Designing a nanobody against a pyrophosphatase

The nanobody covers a mostly helical surface of the pyrophosphatase, where acidic and basic side chains mingle with hydrophobic ones, along with a short loop. Every structure and effect described here comes from a computer prediction of the interface, not from measurement.

Target sequence: MTLNEMAEQIEAVANRYAQEINITRDDDWYVFKLQEELGELTQKFLMMSNRARQKGFSPEEIRRQFEDEVADTFSLVVLLARHFKVDLETAVDRKWFKYLKE

Starting nanobody: QVQLQESGGGLEQAGDSLRLSCAASGLTFSIFAFGWFRQAPGKEREFVAYISPNGGSTYYTNSVKGRFTISRDNAKNTVYLQMNSLKPEDTAVYYCARKLPFGAPYKESDYDYWGQGTQVTVSS

A model of the two together, with the target as the first chain:
Amino acid sequence: MTLNEMAEQIEAVANRYAQEINITRDDDWYVFKLQEELGELTQKFLMMSNRARQKGFSPEEIRRQFEDEVADTFSLVVLLARHFKVDLETAVDRKWFKYLKE
Amino acid sequence: QVQLQESGGGLEQAGDSLRLSCAASGLTFSIFAFGWFRQAPGKEREFVAYISPNGGSTYYTNSVKGRFTISRDNAKNTVYLQMNSLKPEDTAVYYCARKLPFGAPYKESDYDYWGQGTQVTVSS
Repeated sequence: MTLNEMAEQIEAVANRYAQEINITRDDDWYVFKLQEELGELTQKFLMMSNRARQKGFSPEEIRRQFEDEVADTFSLVVLLARHFKVDLETAVDRKWFKYLKE
Repeated sequence: QVQLQESGGGLEQAGDSLRLSCAASGLTFSIFAFGWFRQAPGKEREFVAYISPNGGSTYYTNSVKGRFTISRDNAKNTVYLQMNSLKPEDTAVYYCARKLPFGAPYKESDYDYWGQGTQVTVSS
């Protein structure tokens, strides 16, 4: 599955939820929602490293929740890029992959 | 309108089993995660169990692990809580709730619709 194919499926899921729960995904939504998900990811990292309350979950359960937050954060970045018409493959190639050729 | 209706509560003895059901309507059931919460007399409502939209991920509060099983039947728009080896400490009103996308499985504020609850009473 290519990055573009994954982005299409992530958008399809996000759009279905937006319609069902009746939310409008304007410019602000993407930026503020990404910030919120980074907070959730940080909390799972603190839980996984024993620097926050475990809430009765096992280390394996906390690890799984951390993986889910990584997936949420990634999906939000993809959605944000799509909304603002950022071609992620082109931007990453320009900004990051040039260092591979040196 | 989204509606969640719990059923199956009752009076049981310690060691007995009971299955709760949560019938959901007014929604596209298969795209939402669901949770069970419970509230004992004089206590705050607490997380019990979570199930992902496809059923592939489940989480439980520590006191019910190994005894309770959450499941779902997407064809029947129903979430279940199988409660085995019941204890007096399990006595509570049990609530089914629909989870919003994103957020944590145990956070009450990440659930937007709630059932009215079903009473489970376990005598010693």

Residues are numbered sequentially along each chain, not by an antibody scheme. All mutations are in the nanobody, and each design is built on and compared with the running best, initially the starting sequence.

1. What does I31→F + F102→Q do to the starting nanobody? It is expected to reduce affinity. In CDR1, I31 lies against target R16 and Y17, while in CDR3, F102 rests among target K33, E37, D72 and L76. The variant cannot be placed reliably, so its contacts are unknown. Polar glutamine may be a poor substitute for the ring, though either mutation could be responsible.

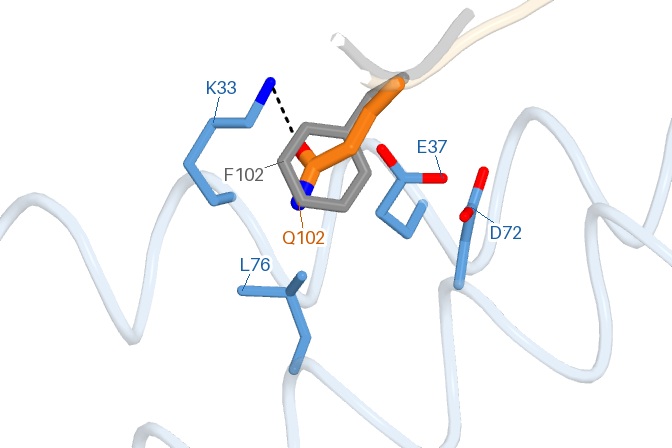
F102→Q beside target K33, E37, D72 and L76, with the old side chain gray, the new one orange and target residues blue. Throughout, dashed lines are the polar contacts of just the one model drawn; the text goes by what most predictions agree on, which may be fewer bonds.

2. How does L27→I + F102→V fare? The pair is predicted to reduce affinity, and its binding position is uncertain. L27 in CDR1 only grazes target E20, so F102 is the likelier source of the loss. Valine is hydrophobic but may be too short to reach both target L76 and the hydrocarbon stem of K33.

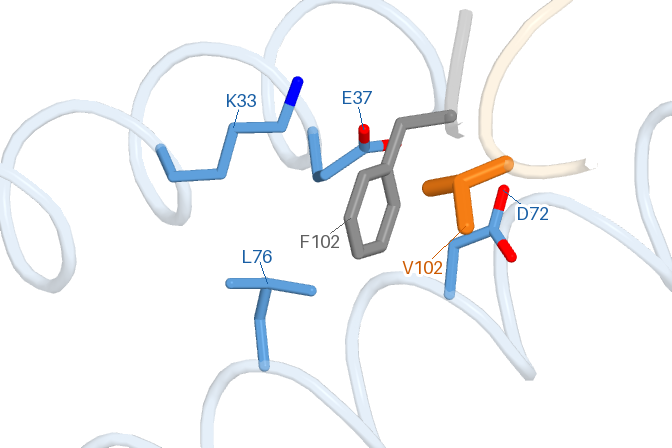
F102→V with target K33, E37, D72 and L76.

3. What happens with F32→L in CDR1? This mutation alone is expected to reduce affinity. F32 sits against target Y17, E20 and I21, and with leucine no dependable model of the complex emerges. The site seems to favor a broad, flat ring over a smaller, branched side chain.

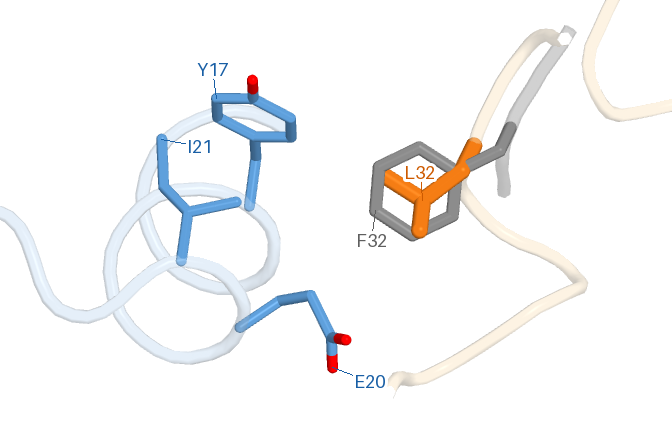
F32→L with target Y17, E20 and I21.

4. What comes of T28→E + Y59→L? Predicted affinity falls. T28 in CDR1 hydrogen-bonds to target E20 through side chain and backbone, and Y59 in CDR2 lies across target F57, E61, R64 and Q65. The variant's placement is unresolved, but an acid near E20 and the loss of a broad ring are both plausible costs.

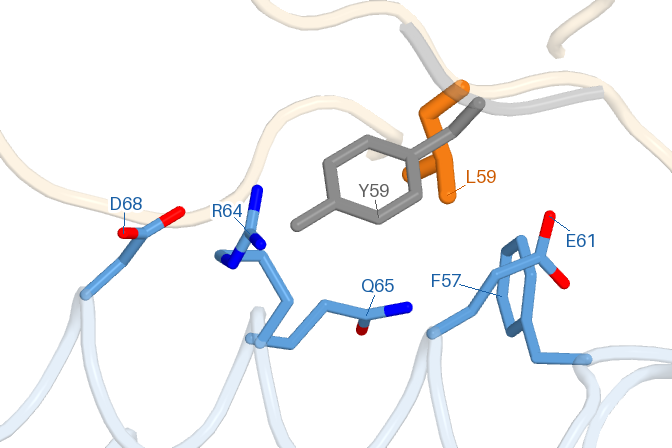
Y59→L with target F57, E61, R64, Q65 and D68.

5. How does CDR3 respond to P101→S + G103→H? Affinity is expected to drop, and the nanobody finds no clear position. P101 leans on target Y17, while G103 brushes target E37, E40, E69 and D72. Serine offers less nonpolar surface, and histidine may crowd a spot where glycine needs almost no room.

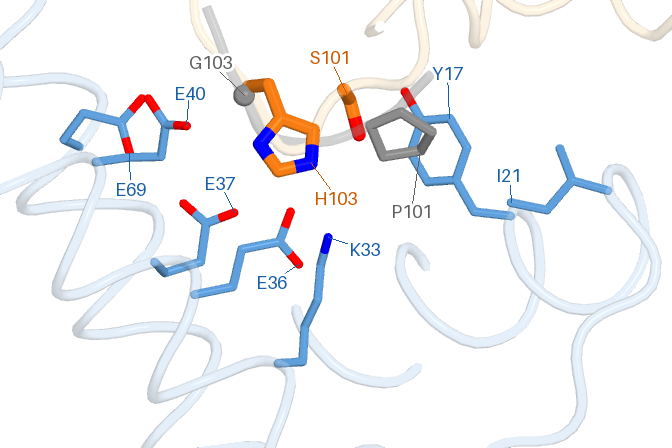
P101→S + G103→H laid onto the earlier design's pose, near target Y17, E37, E40 and E69.

6. What is the effect of L100→G + D110→N, both in CDR3? It is expected to enhance affinity, making this the running best. D110 held a negative charge near target E40, whereas neutral N110 hydrogen-bonds to it, probably replacing repulsion with attraction. L100 only skimmed target I21, and G100 skims Y17.

Elsewhere, nanobody R98 gains a salt bridge to target E20, the A104 backbone bonds to target E40, and D112 meets target I21. Nanobody F32 and Y59 lose target I21 and R64, respectively. Glycine may help the loop resettle, but neither mutation is tested alone.

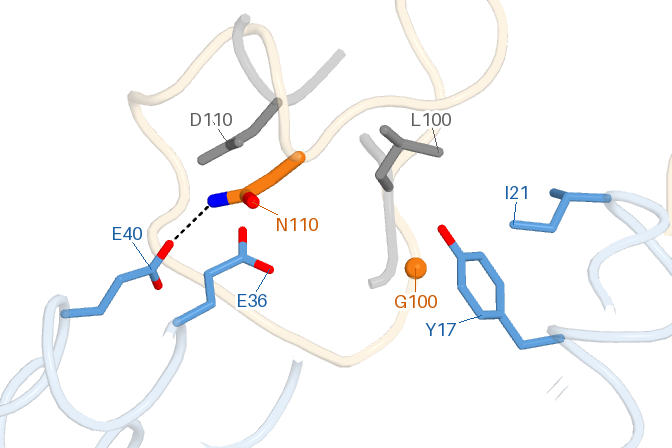
L100→G + D110→N with target Y17, I21, E36 and E40.

7. What about I31→Y + F102→L? The pair is expected to reduce affinity sharply, with no trustworthy placement. I31 touches target R16, and F102 still sits among target K33, E37, D72 and L76. Like glutamine and valine, leucine may fail to fill the ring's place, although each replacement comes with another mutation.

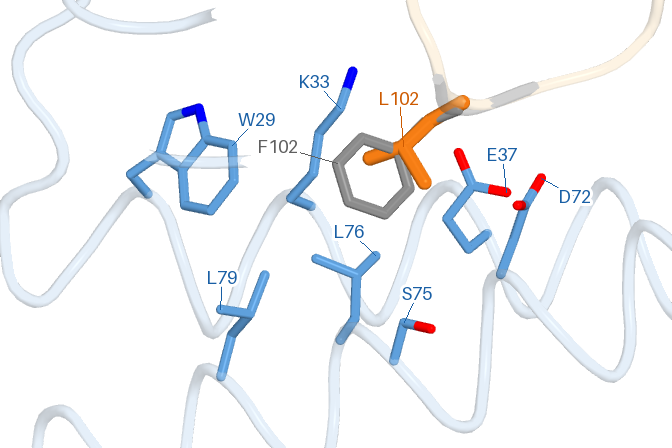
F102→L with target W29, K33, E37, D72, L76 and L79.

8. Where does P101→G + Y106→D in CDR3 lead? It brings a large drop in predicted affinity. P101 contacts target V13 and Y17, while Y106 hydrogen-bonds to target K44 and lies against K55 and F57. Aspartate could suit those lysines, but glycine removes a side chain and loosens the backbone. Without a reliable model, the cause stays open.

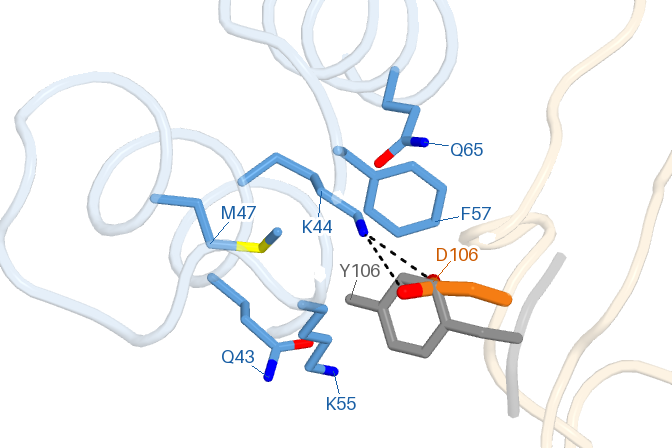
Y106→D with target Q43, K44, K55 and F57.

9. What does P101→L do by itself? It is expected to enhance affinity and joins the running best. Leucine touches the same target residues as proline, V13 and Y17, but its longer side chain probably covers that hydrophobic patch better. Nanobody F102 now also reaches target W29, and D112 gains a hydrogen bond to target Y17.

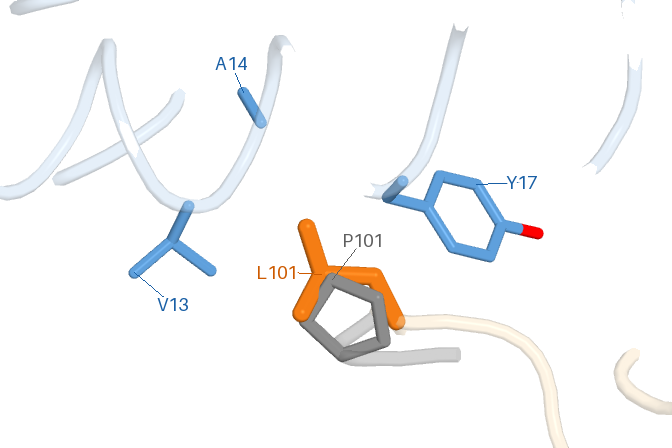
P101→L with target V13, A14 and Y17.

10. How does L101→S + N110→G compare? Predicted affinity plunges, and the bound arrangement becomes uncertain. The mutations remove the leucine that covers target V13 and Y17 and the amide that bonds to target E40. Small, polar serine seems ill suited to the first task, and glycine has no side chain for the second.

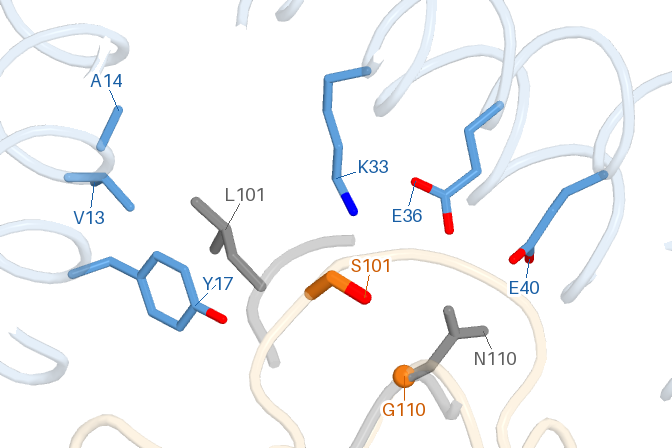
L101→S + N110→G laid onto the earlier design's pose, near target V13, Y17, E36 and E40.

11. What follows from G100→L + A104→S in CDR3? Affinity is expected to stay about the same, so neither is kept. L100 rests on target I21. S104 retains the backbone bond to target E40 and adds hydrogen bonds to E40 and K44, but loses the backbone bond to E69. Nanobody D112 also loses its bond to target Y17, so gains and losses may cancel.

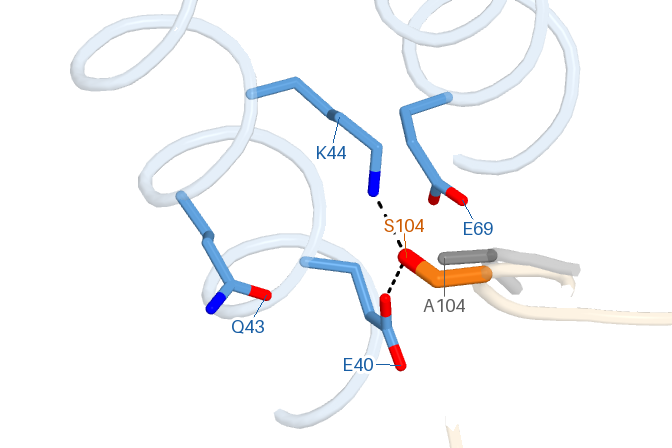
A104→S with target E40, Q43, K44 and E69.

12. What is the result of S57→N + A104→D? Expected affinity hardly moves, and the running best stands. In CDR2, N57 turns a glancing contact with target R64 into a hydrogen bond. D104 keeps its backbone bonds and forms a salt bridge with target K44, but also sits near target E40 and E69. Repulsion from those acids may offset the new attractions.

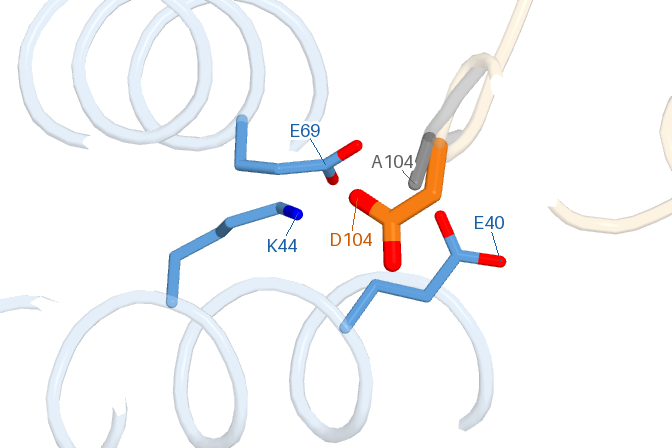
A104→D with target E40, K44 and E69.

13. What about G100→F + L101→V? This design is expected to reduce affinity greatly and cannot be positioned with confidence. A bulky ring replaces a glycine that just brushes target Y17, and may crowd the loop. Valine, shorter than leucine and branched near the backbone, may also fit target V13 and Y17 less well.

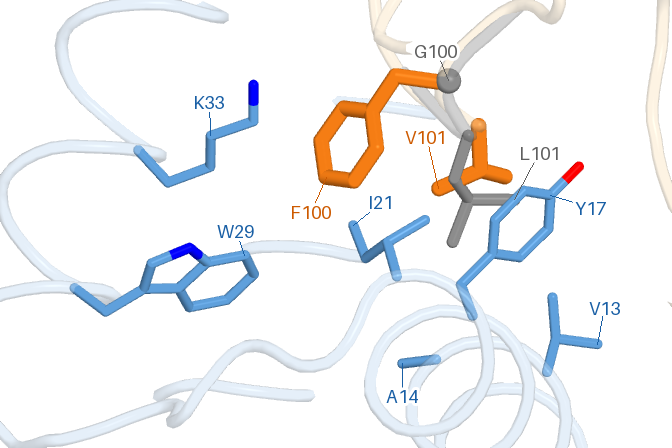
G100→F + L101→V with target V13, Y17, I21 and W29.

14. How does T28→D + Y59→G turn out? It lowers predicted affinity. D28 has no lasting contact with the target, giving up the backbone bond to E20. G59 only skims target F57 and E61, where tyrosine lay against both and Q65. New contacts elsewhere, such as nanobody F47 with target F57, apparently do not compensate.

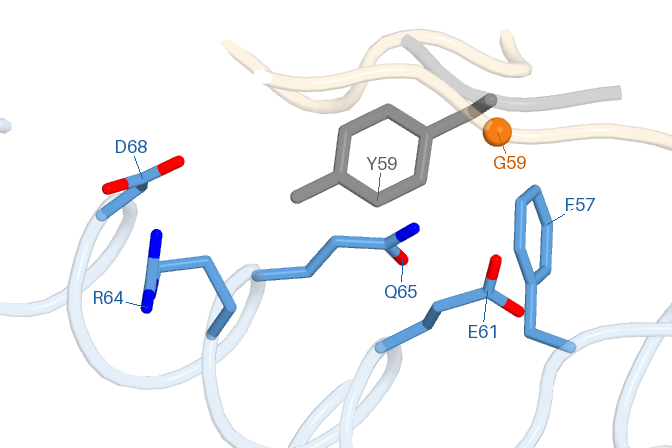
Y59→G with target F57, E61, R64 and Q65.

15. What does I31→F + K107→Y change? Little difference in affinity is expected, and neither is carried forward. F31 extends isoleucine's contact with target R16 to Y17 and E20. In CDR3, Y107 still touches target E40 but cannot form lysine's salt bridge, so the effects may balance. Tolerance of F31 here hints that F102→Q caused the loss in design 1.

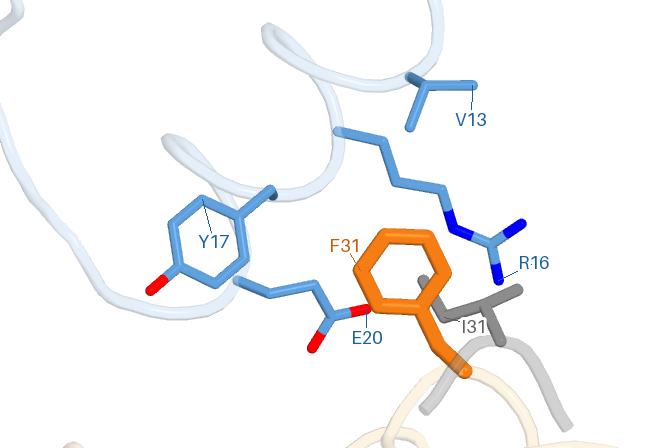
I31→F with target V13, R16, Y17 and E20.

16. How does F32→L + L101→S perform? A steep fall in affinity is predicted, with no settled position on the target. F32 lies against target Y17 and E20, and L101 against V13 and Y17, so both mutations probably strip cover from the same tyrosine. F32→L alone was already unfavorable in design 3.

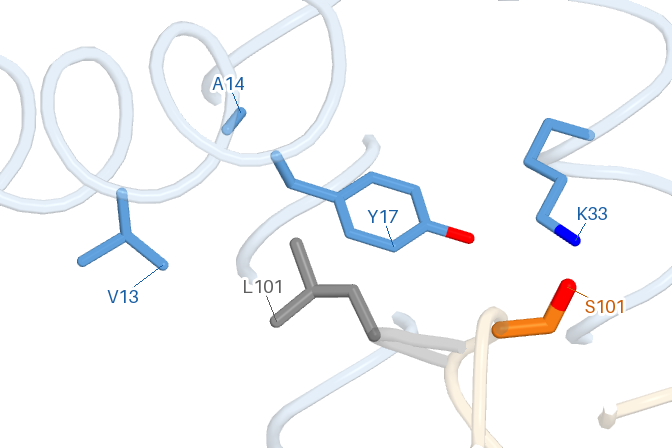
L101→S laid onto the earlier design's pose, near target V13, A14, Y17 and K33.

17. What happens with T28→I + Y106→D? The pair is expected to enhance affinity and becomes the running best. Y106 hydrogen-bonded to target Q43 and K44 and lay against K55 and F57. D106 gives up Q43 but forms salt bridges with both lysines and still touches F57. Nanobody F47 also meets target F57.

I28 loses the backbone bond to target E20 and makes no steady contact, so charge pairing at 106 is the likelier benefit, though it is not isolated. This suggests that P101→G, or the different background, explains design 8.

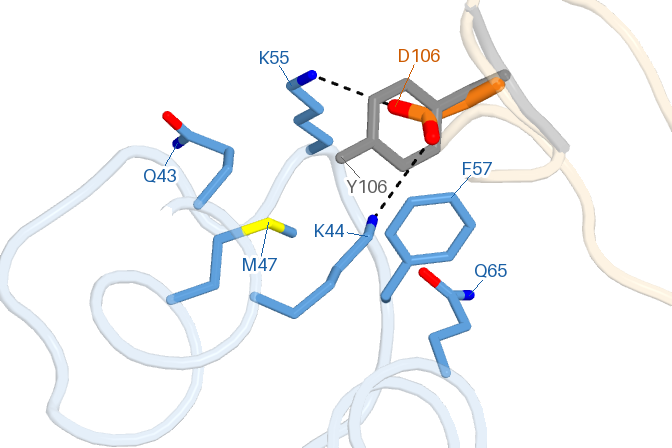
Y106→D with target Q43, K44, K55 and F57.

18. What comes of L27→Y + N110→V? It is expected to reduce affinity substantially. Y27 makes fuller contact with target E20 than leucine did, but V110 has no polar group to bond with target E40 and makes no lasting contact. Nanobody D112 also stops resting against target Y17. The lost asparagine is the more evident cost, though both mutations may contribute.

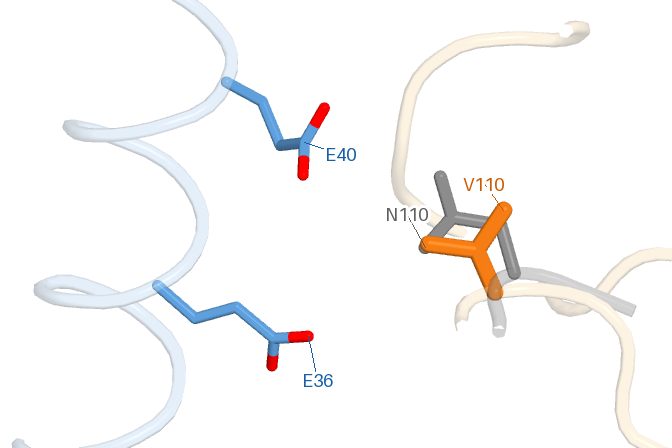
N110→V with target E36 and E40.

19. How does CDR3 take G100→D + D112→E? Expected affinity declines. D100, like glycine, only grazes target Y17. D112 hydrogen-bonded to target Y17 and lay against Y17 and I21, whereas the longer E112 merely brushes I21. Nanobody R98 also loses its salt bridge to target E20, perhaps because the extra charge or length disturbs the loop.

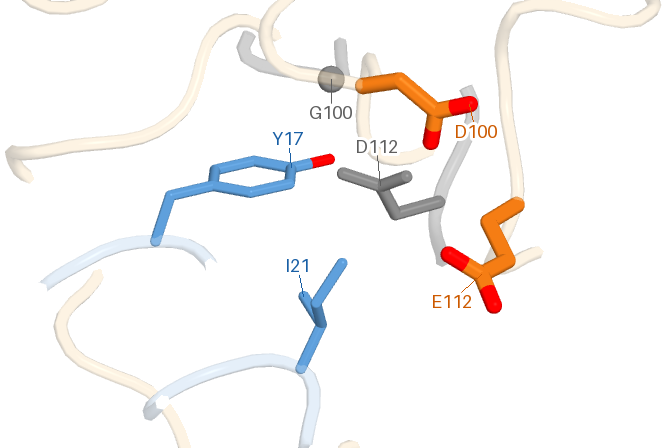
G100→D + D112→E with target Y17 and I21.

The overall best is design 17, which carries T28→I + L100→G + P101→L + Y106→D + D110→N. It is expected to enhance affinity greatly over the start, and its modelled interface is moderately confident.

Final nanobody: QVQLQESGGGLEQAGDSLRLSCAASGLIFSIFAFGWFRQAPGKEREFVAYISPNGGSTYYTNSVKGRFTISRDNAKNTVYLQMNSLKPEDTAVYYCARKGLFGAPDKESNYDYWGQGTQVTVSS

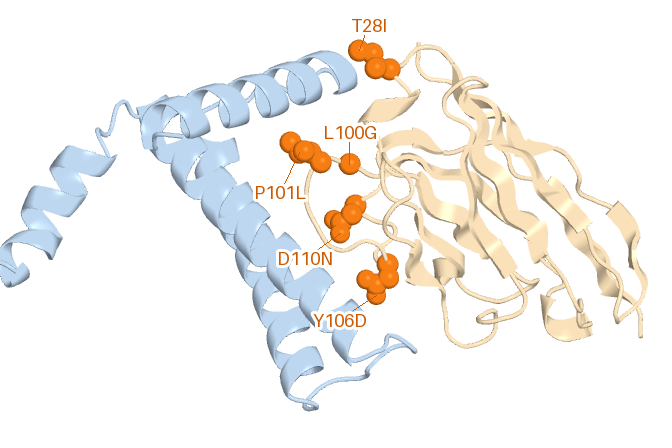
The final complex, with the target pale blue, the nanobody pale orange and the side chains that differ from the start as orange spheres.

What does this target want from a binder? The predictions favor hydrophobic cover supplied largely by CDR3: leucine at 101 on target V13 and Y17, and phenylalanine at 102 among target W29, K33, E37, D72 and L76. They also favor keeping the rings of nanobody F32, by target E20, and Y59, by target F57, E61 and Q65.

Around these, they favor polar groups matched to their neighbors: aspartate at 106 for target K44 and K55, asparagine at 110 for target E40, and aspartate at 112 for target Y17. Nanobody R98, K107 and K65 pair with target E20, E40 and E61, respectively. Small residues at 103 and 104 seem to let the backbone bond to the target's acids, and positions 31 and 104 appear to tolerate some variety.

The predictions disfavor shrinking the side chain at 32, 59, 101 or 102, adding bulk at 103, placing phenylalanine or an acid at 100, and giving 110 an acid or a side chain unable to hydrogen-bond. Of these warnings, only the one for position 32 rests on a mutation tested alone, and the rest are inferred from pairs.